Substitutions in a nanobody directed at V-type ATP synthase subunit F

The target was V-type ATP synthase subunit F from unclassified Candidatus Altiarchaeales.

Target sequence: MAKLYVIGDLLTIRGLELAGVKESYIANRADALQIFEEVLQKTGEEDIIAVGHSVFDEVKEKIKKADRIVVEIPDITGAGEDKTSALIKSAVGRDVGM

Starting nanobody, numbered sequentially along the chain: QVQLVESGGGSVQAGGSLRLSCAASGYNISNAIVGWFRQAPGKEREGVAALLHLEDSTYYADSVKGRFTVSLDNAKNTVYLQMNSLKPEDTALYYCAATYKVNGDILLAGSYTYWGQGTQVTVSA

Here is the predicted structure of the unmutated complex.
């Protein structure tokens, strides 16, 4: 029986109501690839892996090779807290080009 | 590559205190869940305490509530277990464990992906 696996930041997980999902994983950009690889180890070809917008680019190349059903969870208005944090850091100038 | 290293175990008389440390590398301990487990000889490994830092939530087994406190030092990427009012029945090999999975049972060992090697705690009468 096919299962749904969700990988995303906390806001993505919290901004979606995923009834019956038993496999939800918190990821940020630094650990997204490692978590995606862990999920690949647990999944078969019939399973669906949903990856949040904020970390999707980090696993994009691995998706091409994975022979799995992978979908992107689009960014929603409720996920603005991460954008707000990045915007604040940019405005302060401390995090420029680092 | 995730690595968890426990320290701080030892021998203490009943009523005493110990502070266990779990230092993490290859894993940002503030991003997910850290649990403390223990296993006495001949018994199953049981969950003792857990921390979900992103939601500022802590969890404790009934047998240790009020005596044990879990905490985090973000700068050192280290989680602590402060154990007070220790009893002989607290004698066990203590493990820290970590997971990114958020919808598992937080005190169930099967919910955790990464494990340390353990540190021994011995409480004499």
């Amino acid at each position: 029986m096919a299962k749904l696996y969700v990988i995303g930041d906390l806001l993505t997980i919290r901004g979606l109501e995923l009834a019956g999902v038993k496999e939800s994983y918190i990821a940020n950009r630094a650990d997204a690839l490692q978590i995606f690889e862990e999920v690949l180890q647990k999944t078969g070809e019939e399973d669906i892996i949903a990856v949040g917008h904020s970390v999707f680019d980090e696993v994009k190349e691995k998706i091409k090779k994975a022979d799995r059903i992978v979908v992107e969870i689009p960014d929603i208005t409720g996920a603005g807290e991460d954008k707000t944090s990045a915007l604040i850091k940019s405005a302060v100038g401390r995090d420029v080009g680092m | 590559q995730v690595q968890l290293v426990e320290s701080g175990g030892g021998s203490v008389q009943a009523g005493g205190s110990l502070r266990l440390s779990c230092a993490a590398s290859g894993y940002n301990i503030s991003n997910a869940i850290v649990g403390w487990f223990r296993q006495a000889p001949g018994k199953e490994r049981e969950g003792v305490a857990a921390l979900l830092h992103l939601e500022d939530s802590t969890y404790y087994a009934d047998s240790v509530k009020g005596r044990f406190t879990v905490s985090l030092d973000n700068a050192k990427n280290t989680v602590y277990l402060q154990m007070n009012s220790l009893k002989p029945e607290d004698t066990a090999l203590y493990y820290c464990a970590a997971t990114y999975k958020v919808n598992g049972d937080i005190l169930l060992a099967g919910s955790y992906t990464y494990w340390g090697q353990g540190t021994q705690v011995t409480v004499s009468a």

All structures and changes in binding described here were predicted, not measured.

Introducing Y100M/K101D into CDR3 gave much looser predicted binding. In the starting binder, Tyr100 made a backbone-to-backbone hydrogen bond with target Ile26 and rested against target Asp31 and Ile35. Binder Lys101 lay along target Glu23 and Tyr25, forming a salt bridge with the former. The candidate could not be placed reliably on the target. An aspartate facing Glu23 was probably repelled, but the effects of the two substitutions were not separated.

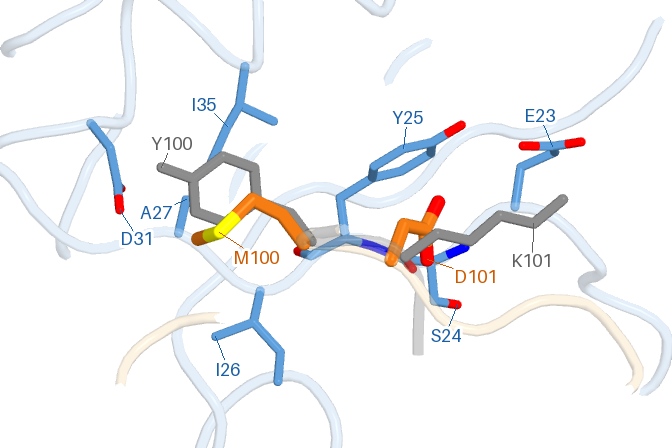
Y100M/K101D is laid onto the earlier pose near target Glu23, Tyr25, Ile26 and Ile35, with old side chains gray, new ones orange and target residues blue. The close-ups each come from a single predicted structure, whose polar contacts are dashed; the discussion ignores those that don't recur across predictions.

The predicted affinity of the N31S candidate was about the same as that of the starting design, which remained the incumbent. Asn31, in CDR1, had only grazed target Ile26, Asn28 and Asp31. Serine formed a hydrogen bond with Asn28, and binder Tyr100 gained one with target Gln34. Such bonds may bring little net benefit when they replace bonds to water.

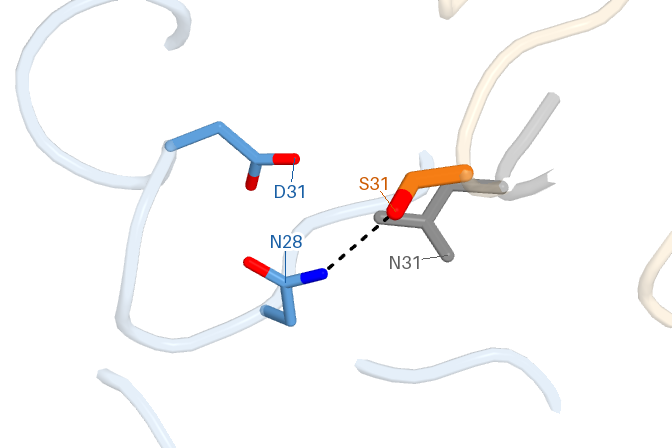
N31S is shown with target Asn28 and Asp31.

When N31I was modeled, the complex was strongly destabilized. The light contacts of binder Asn31 gave way to an uncertain binding arrangement. Since asparagine and serine were both accepted, a branched hydrophobic side chain was probably a poor neighbor for target Asn28 and Asp31.

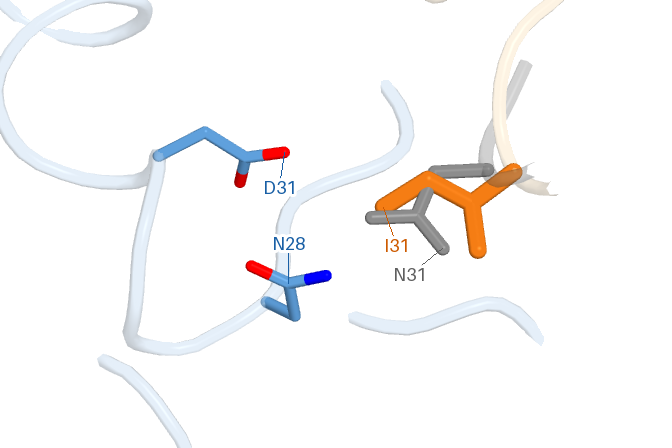
N31I is laid onto the earlier pose beside target Asn28 and Asp31.

Introducing Y100F/G104T led to looser predicted binding. Phenylalanine removed the hydroxyl from the binder ring that lay against target Asp31 and Ile35, while threonine added a side chain at CDR3 Gly104, which had no persistent target contact. No dependable pose emerged, and either the lost polarity or a restriction of the loop backbone could have been responsible.

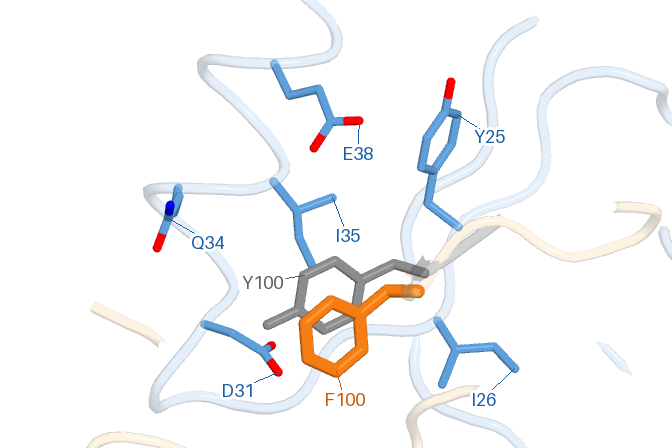
Y100F is shown with target Ile26, Asp31, Gln34 and Ile35.

The computed affinity of the Y100F/T113V candidate was lower than the incumbent's. Thr113, in CDR3, had made marginal contact with target Glu38, and valine replaced its hydroxyl with a methyl group. The new contacts could not be established. The presence of Y100F in both this candidate and the preceding one cast suspicion on phenylalanine, although neither isolated it.

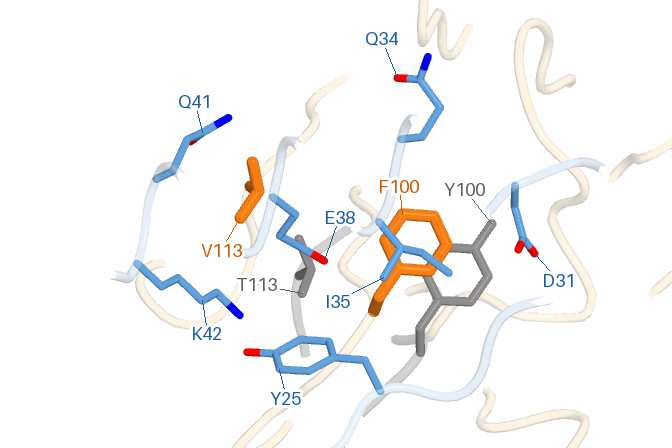
Y100F/T113V is shown with target Asp31, Ile35, Glu38 and Lys42.

When T113S was modeled, the stability of the complex was essentially unaffected. Serine turned the marginal contact with target Glu38 into a hydrogen bond, and binder Tyr100 gained a bond to target Gln34. As with N31S, additional hydrogen bonds brought no clear advantage, and the substitution was not retained.

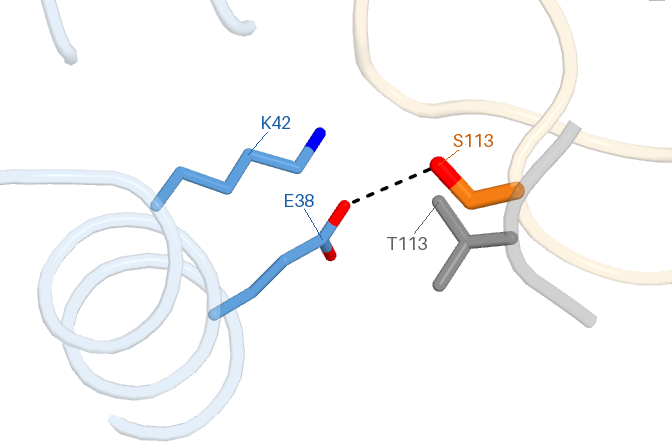
T113S is shown with target Glu38 and Lys42.

With E55I introduced into CDR2, predicted binding became much looser. Binder Glu55 had formed a salt bridge with target Arg14, which isoleucine could not supply. The candidate had no well-defined position on the target, suggesting that this charge pair helped anchor the nanobody.

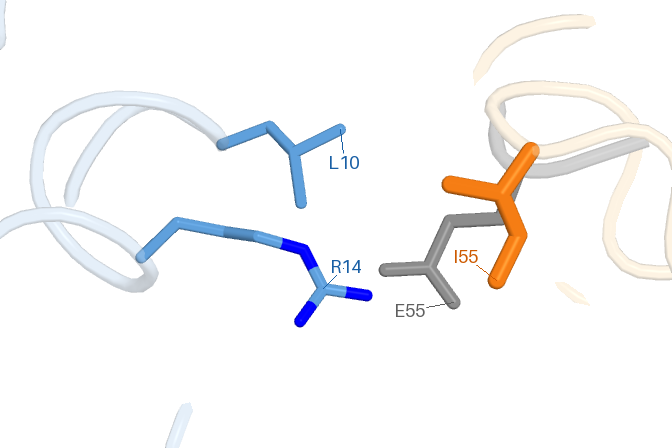
E55I is laid onto the earlier pose near target Leu10 and Arg14.

The expected affinity of the E55R candidate was far below the incumbent's. The acidic partner of target Arg14 became a second arginine, and no reliable pose was found. Repulsion was plausible, but because neutral isoleucine had also fared badly, loss of the carboxylate was the simplest explanation for both results.

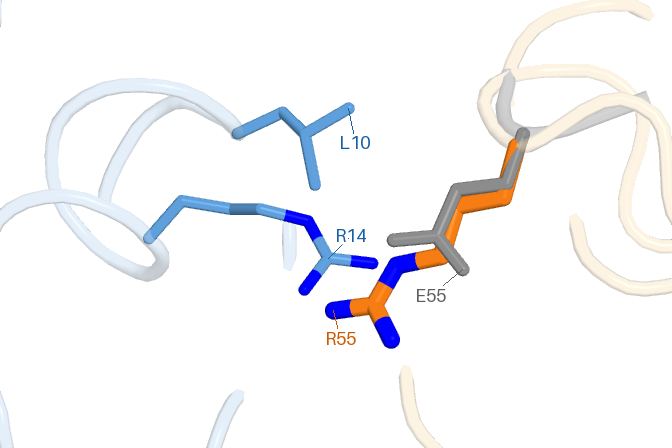
E55R is laid onto the earlier pose near target Leu10 and Arg14.

When Y100H was modeled, the complex was stabilized, and this candidate became the incumbent. Binder His100 kept the backbone hydrogen bond with target Ile26 and the contact with target Ile35, but now packed against Ile26 in place of target Asp31. The smaller ring may have fitted better beside the two isoleucines while remaining polar enough for their acidic neighbor.

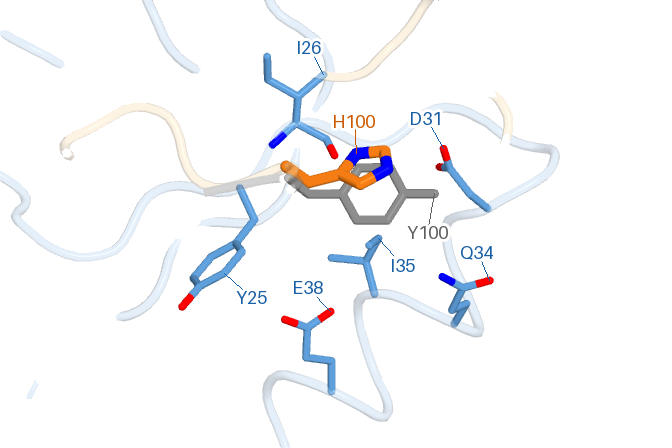
Y100H is shown with target Tyr25, Ile26, Asp31 and Ile35.

Introducing A109P left predicted binding steady, and the substitution was not kept. Neither alanine nor proline at this CDR3 position made lasting contact with the target. Proline can stiffen a loop, but any such effect brought no evident benefit.

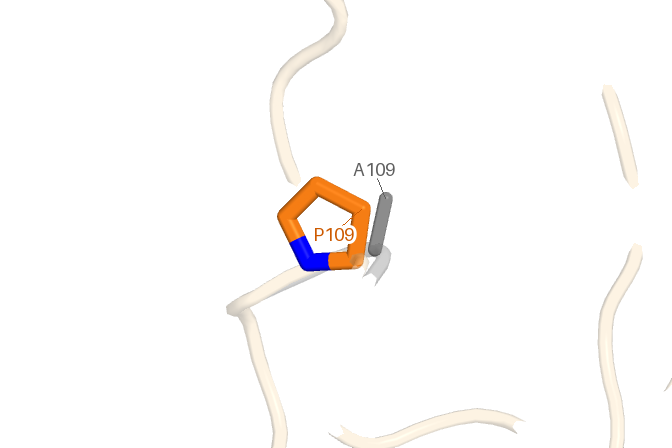
A109P is shown with no target residue close enough to be drawn.

The predicted affinity of the H100F candidate was far lower than the incumbent's. Whereas binder His100 had sat against target Ile26 and Ile35, phenylalanine yielded no trustworthy arrangement. This single substitution suggested that an aromatic ring was insufficient, and that histidine's polarity, compactness or both mattered.

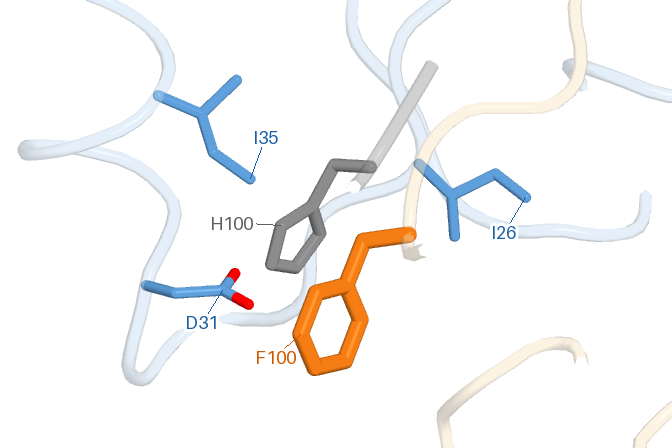
H100F is shown with target Ile26, Asp31 and Ile35.

When V102Q was modeled, the complex was greatly destabilized. Val102, in CDR3, had nestled against target Ile13 and Ile26 while its backbone bonded to that of target Ser24. The candidate's placement was uncertain, but the longer, neutral glutamine may have disturbed this packing without offering a compensating interaction.

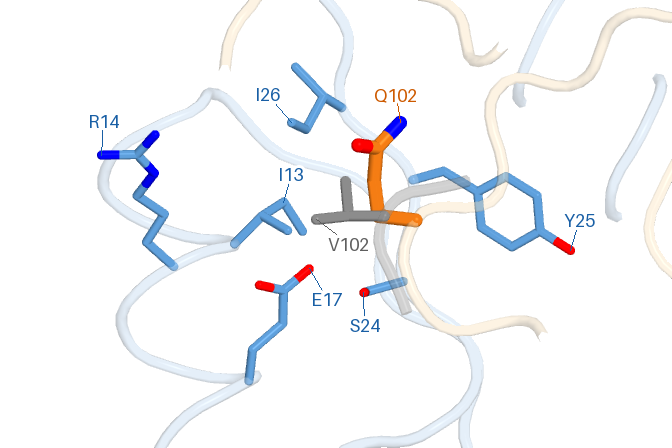
V102Q is shown with target Ile13, Arg14, Ser24 and Ile26.

Introducing V102D gave tighter predicted binding, and the substitution joined Y100H in the incumbent. Binder Asp102 preserved the backbone bond with target Ser24 and the contacts with target Ile13 and Ile26. It also reached target Arg14 and Glu17, forming a salt bridge with the arginine. Elsewhere, the backbone of binder Gly26 bonded to target Gln34, binder Ile33 met target Ile26, and binder Asn103 met target Glu17. These gains apparently outweighed both the nearby negative charge of Glu17 and the loss of the salt bridge between binder Lys101 and target Glu23. A site that had looked hydrophobic thus accepted a short acid, probably because a positive partner was within reach.

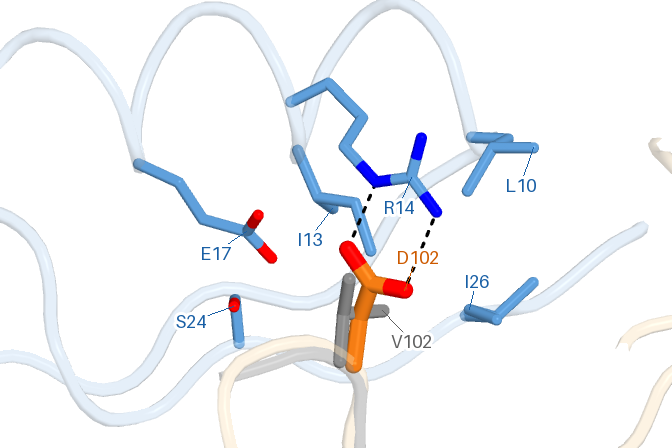
V102D is shown with target Ile13, Arg14, Glu17, Ser24 and Ile26.

On this new background, the computed affinity of the A109P candidate was about equal to the incumbent's. Binder position 109 again had no stable contact with the target before or after substitution, and alanine stayed in place.

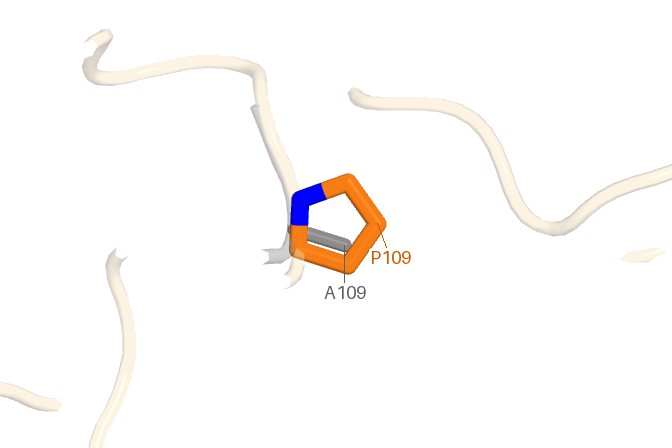
A109P is shown with no target residue within drawing distance.

When D102G/Y114H was modeled, the complex was strongly destabilized. Binder Gly102 kept the bond with target Ser24 and made a backbone hydrogen bond to target Arg14, but the aspartate's salt bridge and packing were gone. In CDR3, His114 retained the hydrogen bond to target Glu38 without the packing that tyrosine had provided. Binder Ile33 also lost its contact with target Ile26. Recovery of the salt bridge from binder Lys101 to target Glu23, and of a bond from binder Asn103 to the Ser24 backbone, did not compensate. The lost side-chain contacts probably mattered, although the cost could not be assigned to either substitution alone.

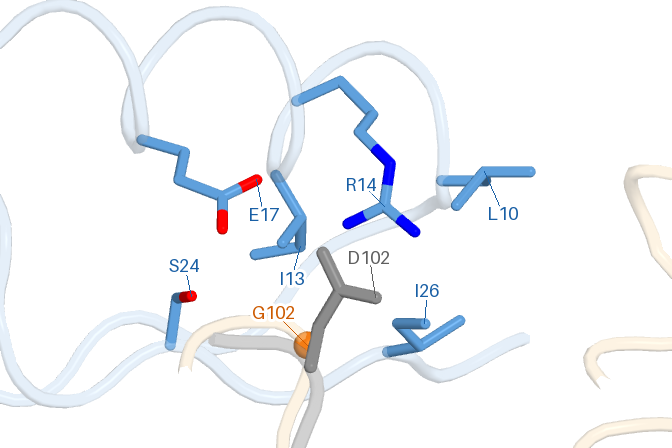
D102G is shown with target Ile13, Arg14, Glu17, Ser24 and Ile26.

With H100I introduced, predicted binding was much looser. In the incumbent, His100 hydrogen-bonded to target Asp31 in addition to contacting target Ile26 and Ile35. The isoleucine candidate could not be positioned with confidence. Its branched side chain had neither the flat shape nor the hydrogen-bonding capacity of histidine, consistent with a preference for a polar ring here.

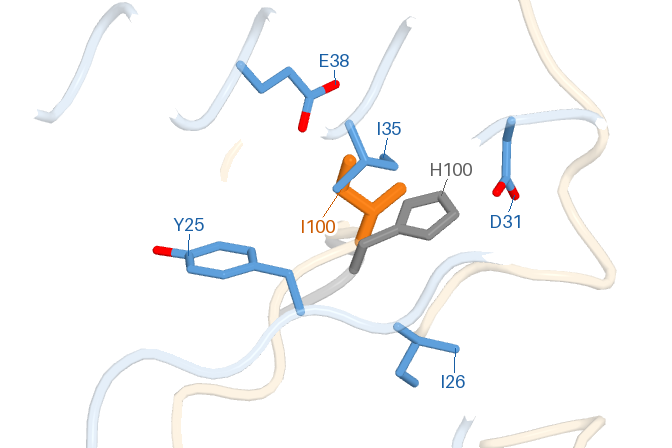
H100I is laid onto the earlier pose near target Ile26, Asp31 and Ile35.

The expected affinity of the G26K/D102Q candidate was far lower than the incumbent's. Gly26, in CDR1, had bonded through its backbone to target Gln34, and binder Asp102 had paired with target Arg14. No reliable replacement contacts were obtained. The earlier V102Q result made glutamine a likely contributor, while the effect of the lysine remained unknown.

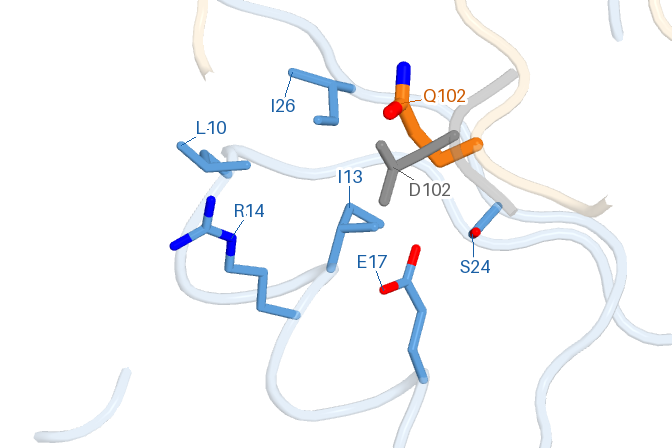
D102Q is shown with target Ile13, Arg14, Glu17 and Ile26.

When I29L/I106L was modeled, the complex was stabilized, and both substitutions were carried forward. Neither position 29 in CDR1 nor position 106 in CDR3 contacted the target consistently, before or after the change. However, binder Tyr27 now lay against target Gln34 and hydrogen-bonded to target Glu38. Binder His100 gained a further bond to the backbone of target Ile26 and lost its bond to target Asp31, while both it and binder Ile33 ceased to pack against Ile26. The leucines may have acted indirectly by adjusting the loops, but the contacts did not establish a mechanism or distinguish between the two substitutions.

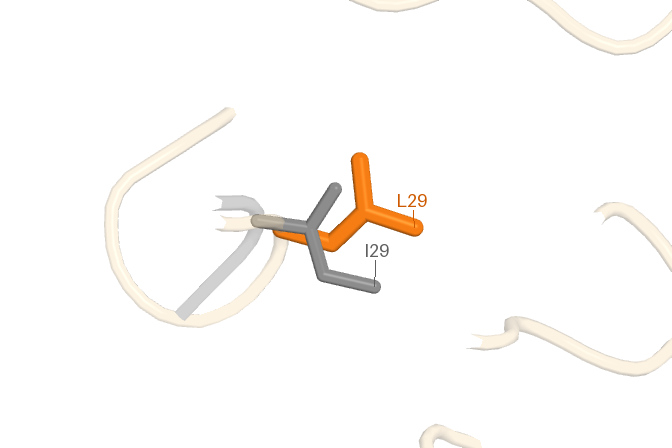
I29L is shown with no target residue close enough to be drawn.

Introducing the reversion H100Y gave much looser predicted binding. Binder His100 had bonded to the backbone of target Ile26 and rested on target Ile35, whereas the tyrosine candidate had no dependable pose. Tyrosine had been accommodated in the starting design, so the intervening substitutions may have left less room for its larger ring.

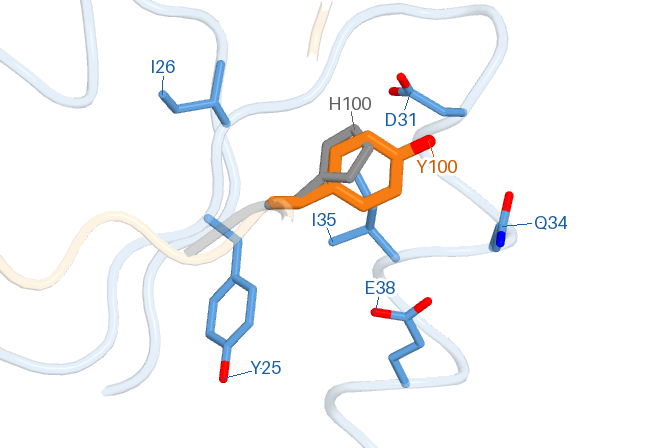
H100Y is shown with target Ile26, Asp31, Gln34 and Ile35.

The best design overall carried I29L/Y100H/V102D/I106L. Its predicted binding was far better than that of the starting nanobody, and its interface was modeled with confidence.

Final sequence: QVQLVESGGGSVQAGGSLRLSCAASGYNLSNAIVGWFRQAPGKEREGVAALLHLEDSTYYADSVKGRFTVSLDNAKNTVYLQMNSLKPEDTALYYCAATHKDNGDLLLAGSYTYWGQGTQVTVSA

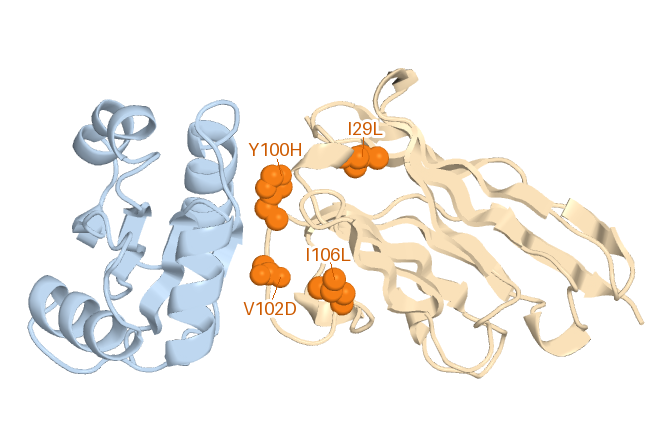
The whole final complex is shown with the target pale blue, the binder pale orange and the side chains that differ from the start as orange spheres.

Taken together, the predictions favored a binder whose CDR3 paired, backbone to backbone, with the target strand running from Ser24 to Ile26. Binder positions 100 and 102 carried this pairing. The preferred residue at 100 was histidine, a compact polar ring resting on target Ile35. At 102 it was aspartate, a short acid that joined binder Glu55 in forming salt bridges with target Arg14.

In the final model, binder Lys101 again paired with target Glu23 and lay against target Tyr25, and binder Asn103 bonded to the backbone of target Lys22. Binder Gly26, Tyr27 and Tyr114 engaged the target helix bearing Gln34 and Glu38. None of these supporting positions was varied alone, so their side-chain requirements were less certain. Leucines at binder positions 29 and 106 were favored as a pair, whereas serine at 31 or 113 and proline at 109 made little difference. The predictions argued against removing the binder's acid at 55, placing isoleucine at 31 or glutamine at 102, and exchanging histidine at 100 for a nonpolar side chain or a larger ring.